Scientist: The target is the methicillin resistance regulatory protein MecI: MSDHQPIKPTETELEILQILWEHGPQTVRFVNEKQNEMKEVGYTTTLKIMQIMAEKNFIAADKTNRSHVYQALLPEEATQKQLLDKFLDTTFRGSAMKLVMQALGNHRTSEEELNQIRNLLDKLEGGQK

The starting nanobody, numbered sequentially along its chain, is: EVQLLESGGGLVQPGGSLRLSCAASGFTINNFVMSWVRQAPGKGPEWVSGIITLNGKTYYADSVKGRFTISRDNSKNTLYLQMNSLRAEDTAVYYCARTWLFGGKFVVDYRGQGTLVTVSS

The predicted pose of the binder on its target:
Amino acid sequence: MSDHQPIKPTETELEILQILWEHGPQTVRFVNEKQNEMKEVGYTTTLKIMQIMAEKNFIAADKTNRSHVYQALLPEEATQKQLLDKFLDTTFRGSAMKLVMQALGNHRTSEEELNQIRNLLDKLEGGQK
Amino acid sequence: EVQLLESGGGLVQPGGSLRLSCAASGFTINNFVMSWVRQAPGKGPEWVSGIITLNGKTYYADSVKGRFTISRDNSKNTLYLQMNSLRAEDTAVYYCARTWLFGGKFVVDYRGQGTLVTVSS
Repeated sequence: MSDHQPIKPTETELEILQILWEHGPQTVRFVNEKQNEMKEVGYTTTLKIMQIMAEKNFIAADKTNRSHVYQALLPEEATQKQLLDKFLDTTFRGSAMKLVMQALGNHRTSEEELNQIRNLLDKLEGGQK
Repeated sequence: EVQLLESGGGLVQPGGSLRLSCAASGFTINNFVMSWVRQAPGKGPEWVSGIITLNGKTYYADSVKGRFTISRDNSKNTLYLQMNSLRAEDTAVYYCARTWLFGGKFVVDYRGQGTLVTVSS
């Protein structure tokens, strides 16, 4: 019996999930406004996508009021891990070292982030985190 | 700090009823899927019931459908399980759990310390 199904949100669905993970349950208007901070998205486009996401059980709707509110159903950390694992497998042939080296080599890592990475490495040397 | 505190367990005869409660603190249940999970002596955990707290949609394991009712009160940050027509096989420690709906299954992210339900003649 195989009931394991990978979860594969589209890029736009993941954007909407990230908004809901950060802000909790929100209306389509709220989500659309957040999307428009980064790119132009029509209200009806956001609405249609969120309705489809509800049918996929990625989010749930509360329809008791005229402005429907939506809640993320997918877990943030597990969804992000699944996407990272797939990316690691397909792009870096499972080599976490190559992924880490490529990410650090892009010079987009702030001094604060480098300190956080250093602290993590220190913890790993001192024991399992 | 996330905490889930179950209460309402006890000894009951077959055919009897119990109502379990779970007080949540450190988070708001209406942002999550909440579940009850049970573990009978010497057995692995079994998911019993879940509720999408935002809209109240409920889910039940076949073994309890029609006998158990999950509910919540978002204003009190509390989850409930009404258990009717109890059977000996319902004997278990019942855990309140914060869960996710992932891959078609309810996945536990945090659970409480549990409350014992014993169904015995």

Colleague: All the structures and binding outcomes here are computed predictions, not assay measurements.

Scientist: The first design is N30T+W100Y. The binder's N30, in CDR1, grazes MecI's P25 and Q71, while W100, in CDR3, rests against MecI's L73, L74 and P75. What does the pair do to the interaction?

Colleague: It is predicted to loosen it, so the starting design stays. No reliable binding pose emerges. Tyrosine may cover that nonpolar patch less well than tryptophan, but this design doesn't separate the substitutions.

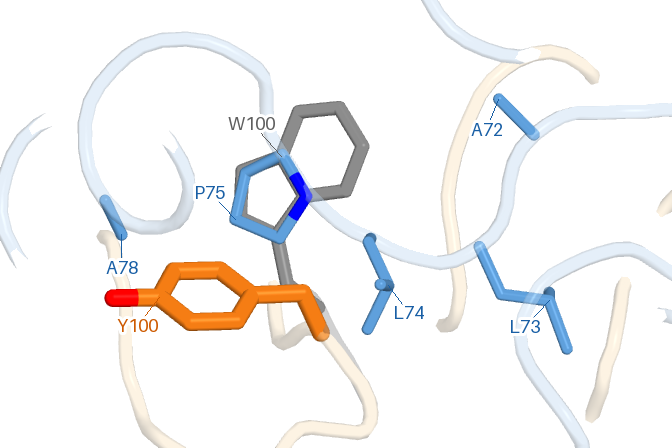
W100Y beside MecI's L73, L74 and P75, with the old side chain gray, the new one orange and target residues blue. Dashes in these pictures mark polar contacts in a single prediction; the discussion ignores those that don't recur across predictions.

Scientist: The binder's L54, in CDR2, lies against MecI's P25, D62, V69, Y70 and Q71. Can L54I out-bind the starting design?

Colleague: No, the prediction is a tie, and it isn't kept. Isoleucine trades MecI's V69 and Y70 for A60 and a backbone hydrogen bond to Q71, while the binder's N55 loses contact with D62. The gains and losses may cancel.

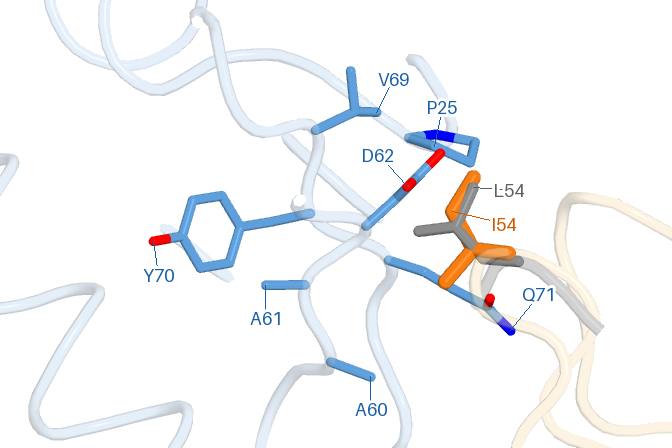
L54I among MecI's P25, A60, D62, V69, Y70 and Q71.

Scientist: N30T+L54I changes that same leucine along with the asparagine that grazes MecI's P25 and Q71. Is it deleterious to binding?

Colleague: No, it is predicted to be advantageous and becomes the best design so far. I54 makes the same trade, T30 only brushes the target, and the binder's N31 and N55 ease off MecI's P25 and D62, respectively. Since L54I alone ties, threonine seems to make the difference, though the contacts don't show how.

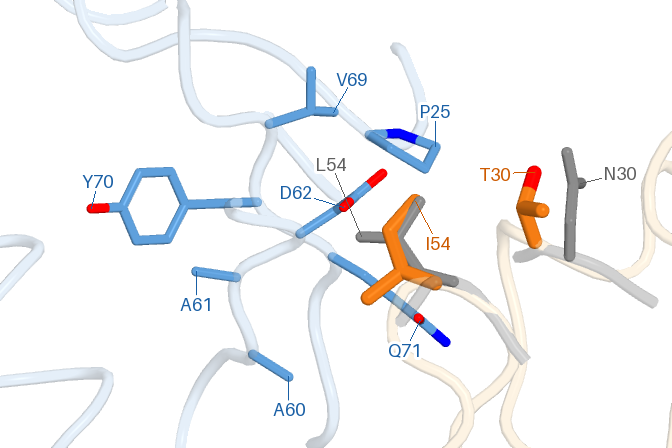
N30T+L54I with MecI's P25, A60, D62 and Q71.

Scientist: In CDR1, F32 hydrogen-bonds through its backbone to MecI's Q71, and in CDR2, I52 leans on MecI's L73. How does F32N+I52Y affect the interaction?

Colleague: It loosens the predicted interaction greatly and is dropped. With no dependable pose, the cause is uncertain: asparagine may remove aromatic support for the loop, or tyrosine may crowd the target.

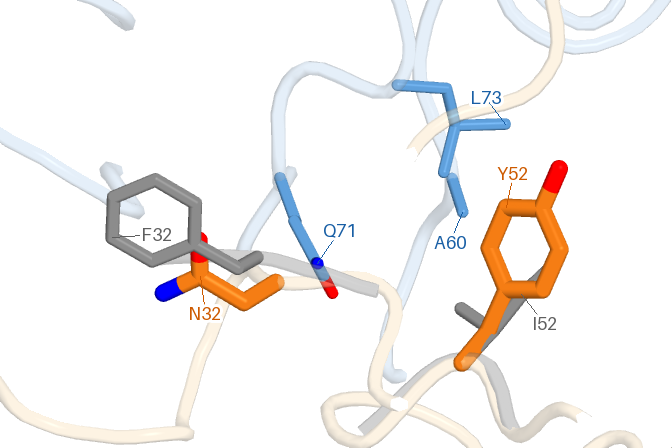
F32N+I52Y laid onto the earlier design's pose, near MecI's A60, Q71 and L73.

Scientist: The binder's N55, in CDR2, hydrogen-bonds to the backbone of MecI's A61, and K105, in CDR3, just reaches MecI's D3. Can N55D+K105R beat the best design so far?

Colleague: No, its predicted binding falls far short, and it has no clear placement. Aspartate lacks asparagine's hydrogen-bond donor and would put a negative charge near MecI's D62. That could explain the loss, although arginine may contribute.

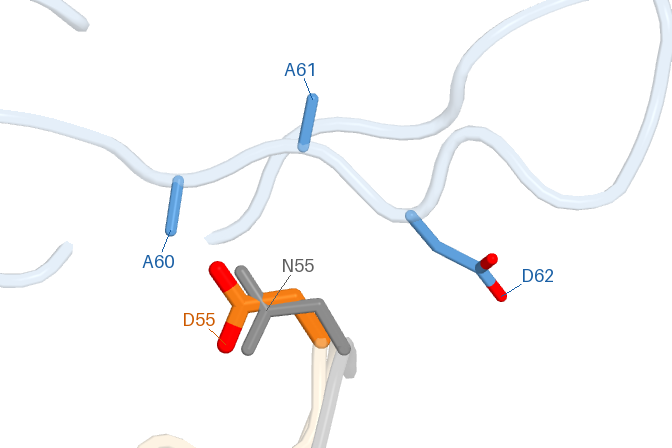
N55D beside MecI's A60, A61 and D62.

Scientist: F32M+N55D replaces the binder residues that hydrogen-bond to MecI's Q71 and A61. Is that deleterious?

Colleague: Yes, severely so in the prediction, which leaves the pose unsettled. Both designs containing N55D fare badly, which casts suspicion on aspartate without isolating it.

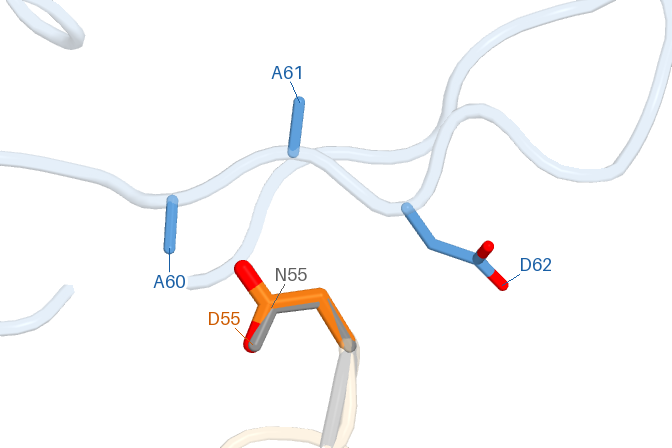
N55D overlaid on the earlier design's pose, with MecI's A60, A61 and D62.

Scientist: The binder's T99, in CDR3, has no consistent contact with MecI. Tell me what T99S does to the interaction.

Colleague: It tightens the modelled interaction and is carried forward. Serine makes no steady contact either, so the interface offers no direct explanation. Losing a methyl group might help the loop settle around the neighbouring W100.

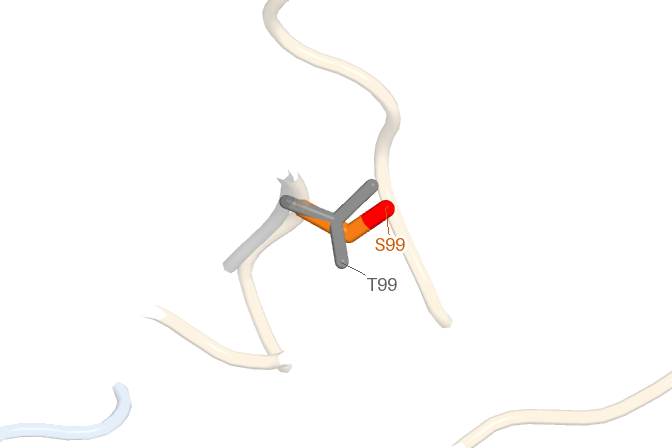
T99S, with no target residue close enough to be drawn.

Scientist: The binder's N55 bonds to MecI's A61 backbone, and its W100 covers MecI's L73, L74 and P75. Can N55M+W100V out-bind the best design so far?

Colleague: No, it is expected to bind far more weakly, and no trustworthy pose results. Methionine cannot reproduce the amide's hydrogen bond, and valine offers much less surface than tryptophan. Either loss could be responsible.

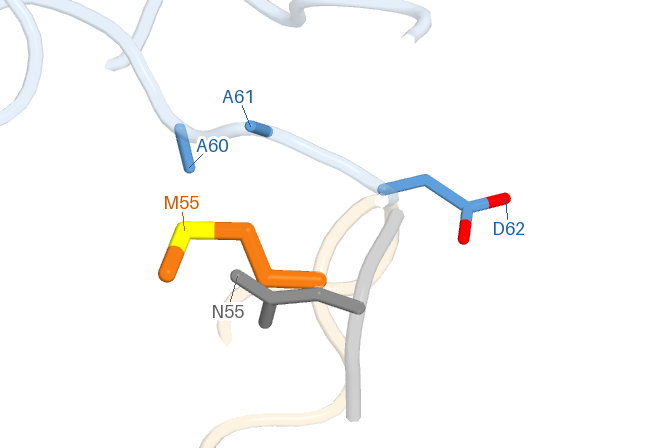
N55M placed on the earlier design's pose, near MecI's A60, A61 and D62.

Scientist: The binder's T30 now makes a backbone hydrogen bond to MecI's Q71, and W100 still covers the same patch. Is T30R+W100Y harmful to binding?

Colleague: Yes, the computed loss is large, and the new contacts can't be assigned. W100Y again appears in a losing design, consistent with a need for the larger ring, though the long, charged arginine could also interfere.

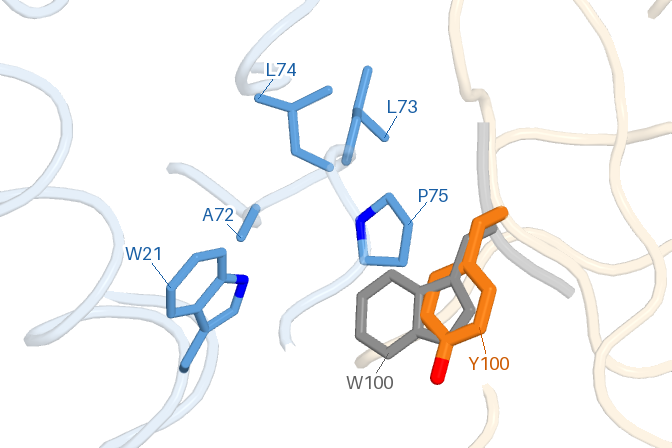
W100Y with MecI's W21, A72, L73, L74 and P75.

Scientist: In CDR1, N31 skims MecI's G24, P25 and Q71. In CDR3, L101 presses against MecI's L73, and their backbones share a hydrogen bond. What does N31W+L101I do to the interaction?

Colleague: It is predicted to tighten it greatly, and both substitutions are kept. W31 spreads over MecI's E22, H23, G24 and P25. I101 preserves both interactions with L73 and adds MecI's M1, while the binder's W100 gains MecI's A72. The broad ring plausibly covers a helix end and loop that asparagine hardly reaches, but neither substitution can take sole credit.

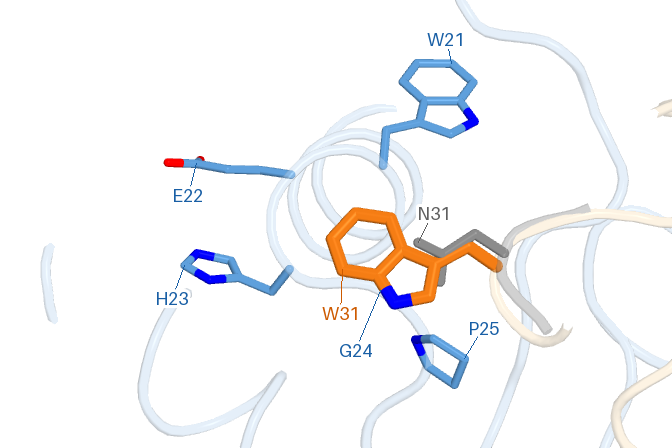
N31W beside MecI's W21, E22, H23, G24 and P25.

Scientist: Further along CDR3, F102 nestles against MecI's I7, P75, A78, T79 and Q82, and G104 brushes MecI's M1 and S2. Can F102H+G104L out-bind the best design so far?

Colleague: No, it falls short in the prediction. H102 retains only MecI's P75, and L104 merely grazes MecI's N57. The smaller, more polar histidine probably fills the site less well, though replacing flexible glycine may also strain the loop.

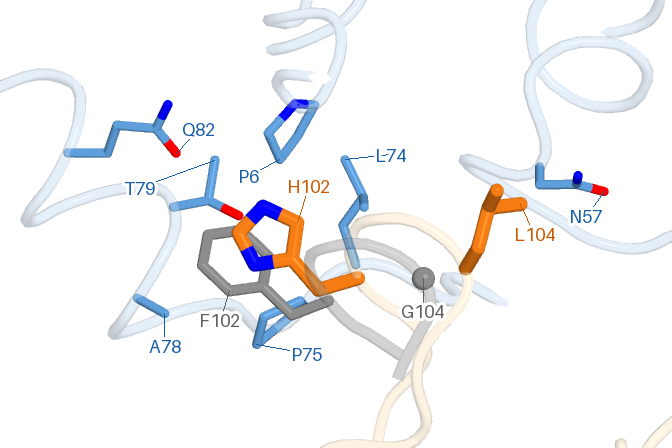
F102H+G104L with MecI's N57, P75, A78, T79 and Q82.

Scientist: The binder's V33, in CDR1, lightly touches MecI's Q71 and L73, and Y59, in CDR2, rests on MecI's M1. Is V33M+Y59F deleterious?

Colleague: Yes, predicted binding weakens. M33 sits against MecI's L73, but F59 has no lasting target contact, and the binder's T53 loses a hydrogen bond to MecI's Q71. The added packing apparently fails to repay those losses.

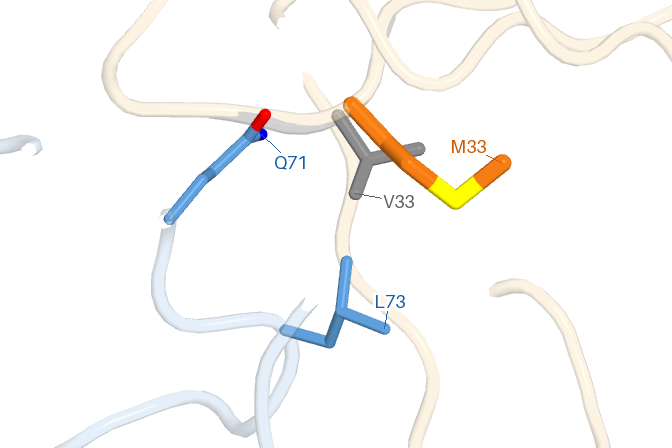
V33M near MecI's Q71 and L73.

Scientist: At this point the binder's T30 only skims MecI's P25 and Q71, and its K105 has no regular partner. What does T30Y+K105W do to the interaction?

Colleague: It loosens the modelled interaction. Y30 settles on MecI's P25, W105 on its S2 and I54 on its Y70, yet the binder's T53 again loses its bond to Q71. The bulky rings may shift the fit at the expense of that bond.

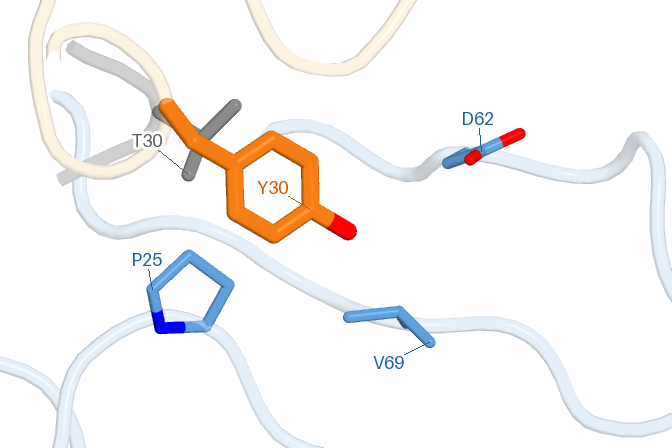
T30Y beside MecI's P25, D62 and V69.

Scientist: The binder's I52 sits against MecI's A60 and L73, while its G104 just reaches MecI's M1 and S2. Can I52S+G104Y overtake the best design so far?

Colleague: No, it is predicted to fall far behind, with no convincing pose. Serine would give up nonpolar packing, and tyrosine may not fit where glycine does, but their effects can't be separated.

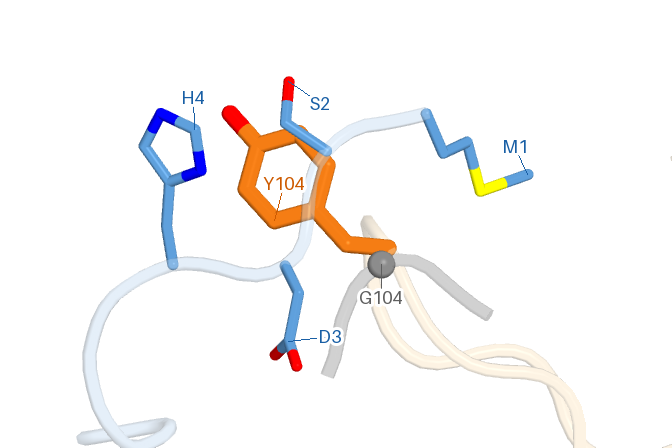
G104Y laid onto the earlier design's pose, near MecI's M1, S2, D3 and H4.

Scientist: The binder's I54 contacts MecI's P25, A60, D62 and Q71, with a backbone hydrogen bond to the last. Its W100 now spans MecI's W21 and A72 through P75. Is I54K+W100Y detrimental?

Colleague: Yes, expected binding drops sharply, and the pose is uncertain. Although MecI's D62 is nearby, lysine may pay for burying its charge against proline and alanine. W100Y remains a suspect too.

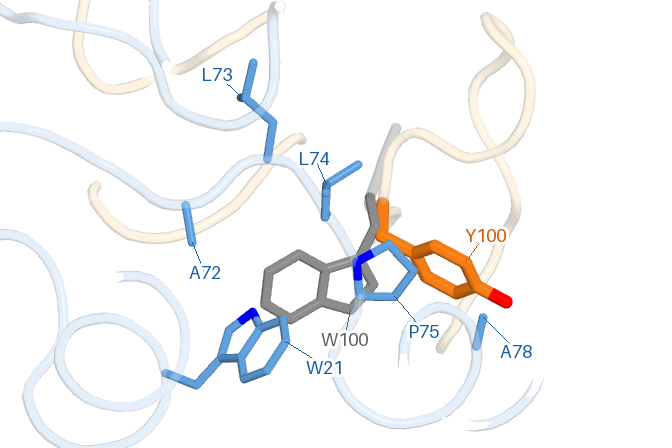
W100Y overlaid on the earlier design's pose, with MecI's W21, A72, L73, L74 and P75.

Scientist: I54L restores leucine where the binder's isoleucine meets MecI's P25, A60, D62 and Q71. What happens to the interaction?

Colleague: Nothing notable; it is predicted to hold, and isoleucine stays. Leucine exchanges MecI's A60 for V69 and Y70 and keeps the backbone bond to Q71. The binder's N55 regains MecI's D62, while T53 loses its hydrogen bond. Either aliphatic shape seems to suit this site, and losing the T53 bond isn't always costly.

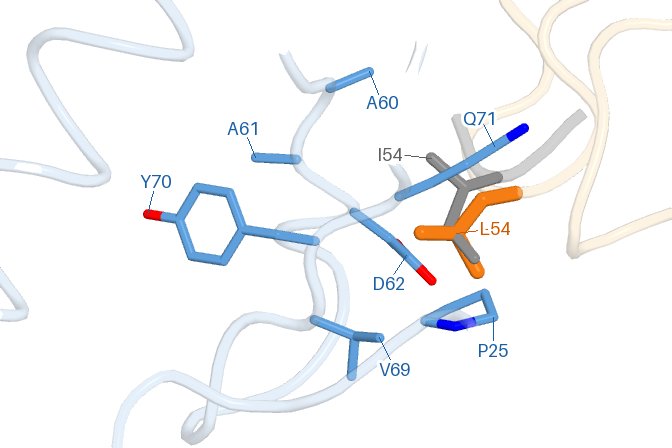
I54L among MecI's P25, A60, D62, V69, Y70 and Q71.

Scientist: The binder's F32 engages MecI through a backbone hydrogen bond to Q71. Can F32M alone out-bind the best design so far?

Colleague: No, its computed binding falls far short, with no reliable pose. Methionine has the same backbone, so that contact doesn't explain the result. The ring may brace the binder's loops from within. This also means N55D needn't be the cause of the F32M+N55D loss.

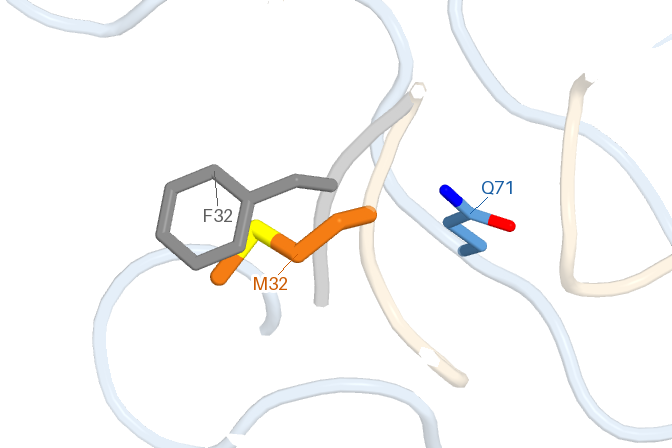
F32M placed on the earlier design's pose, beside MecI's Q71.

Scientist: Which design ranks best overall?

Colleague: The one carrying N30T+N31W+L54I+T99S+L101I. It is predicted to bind far better than the start, with a confidently modelled interface. Its sequence is: EVQLLESGGGLVQPGGSLRLSCAASGFTITWFVMSWVRQAPGKGPEWVSGIITINGKTYYADSVKGRFTISRDNSKNTLYLQMNSLRAEDTAVYYCARSWIFGGKFVVDYRGQGTLVTVSS

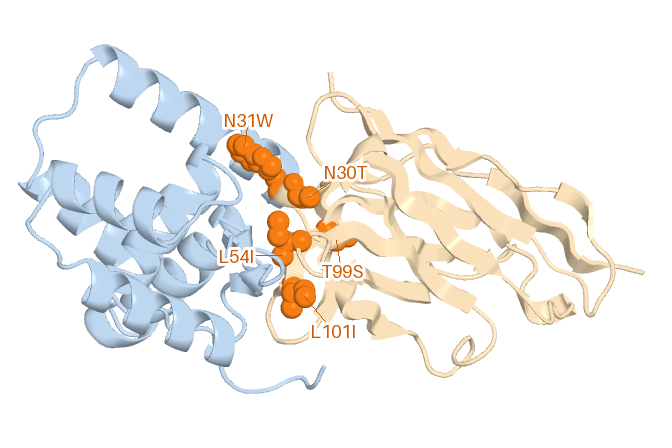
The final complex, with MecI pale blue, the binder pale orange and side chains that differ from the start as orange spheres.

Scientist: So what does MecI want from a binder?

Colleague: The predictions favor broad aromatic and aliphatic packing, supported by hydrogen bonds. In CDR3, that means W100 over MecI's W21 and A72 through P75, I101 against its M1 and L73, and F102 against its I7 and the helix bearing A78, T79 and Q82. Just before them, serine is preferred to threonine at binder position 99.

In CDR1, they favor T30, phenylalanine at 32, and W31 across MecI's E22 through P25, though W31's gain is seen only together with I101. In CDR2, they favor I52 against MecI's A60 and L73, either isoleucine or leucine at 54, and the neutral amide of N55 for MecI's A61 backbone. The binder's T53 and Y59 add contacts with MecI's Q71 and M1.

The clearest thing to avoid is F32M. Paired substitutions also argue, less directly, against smaller side chains at binder positions 52, 100 and 102, charges at 54 and 55, and bulk at 30 and 104.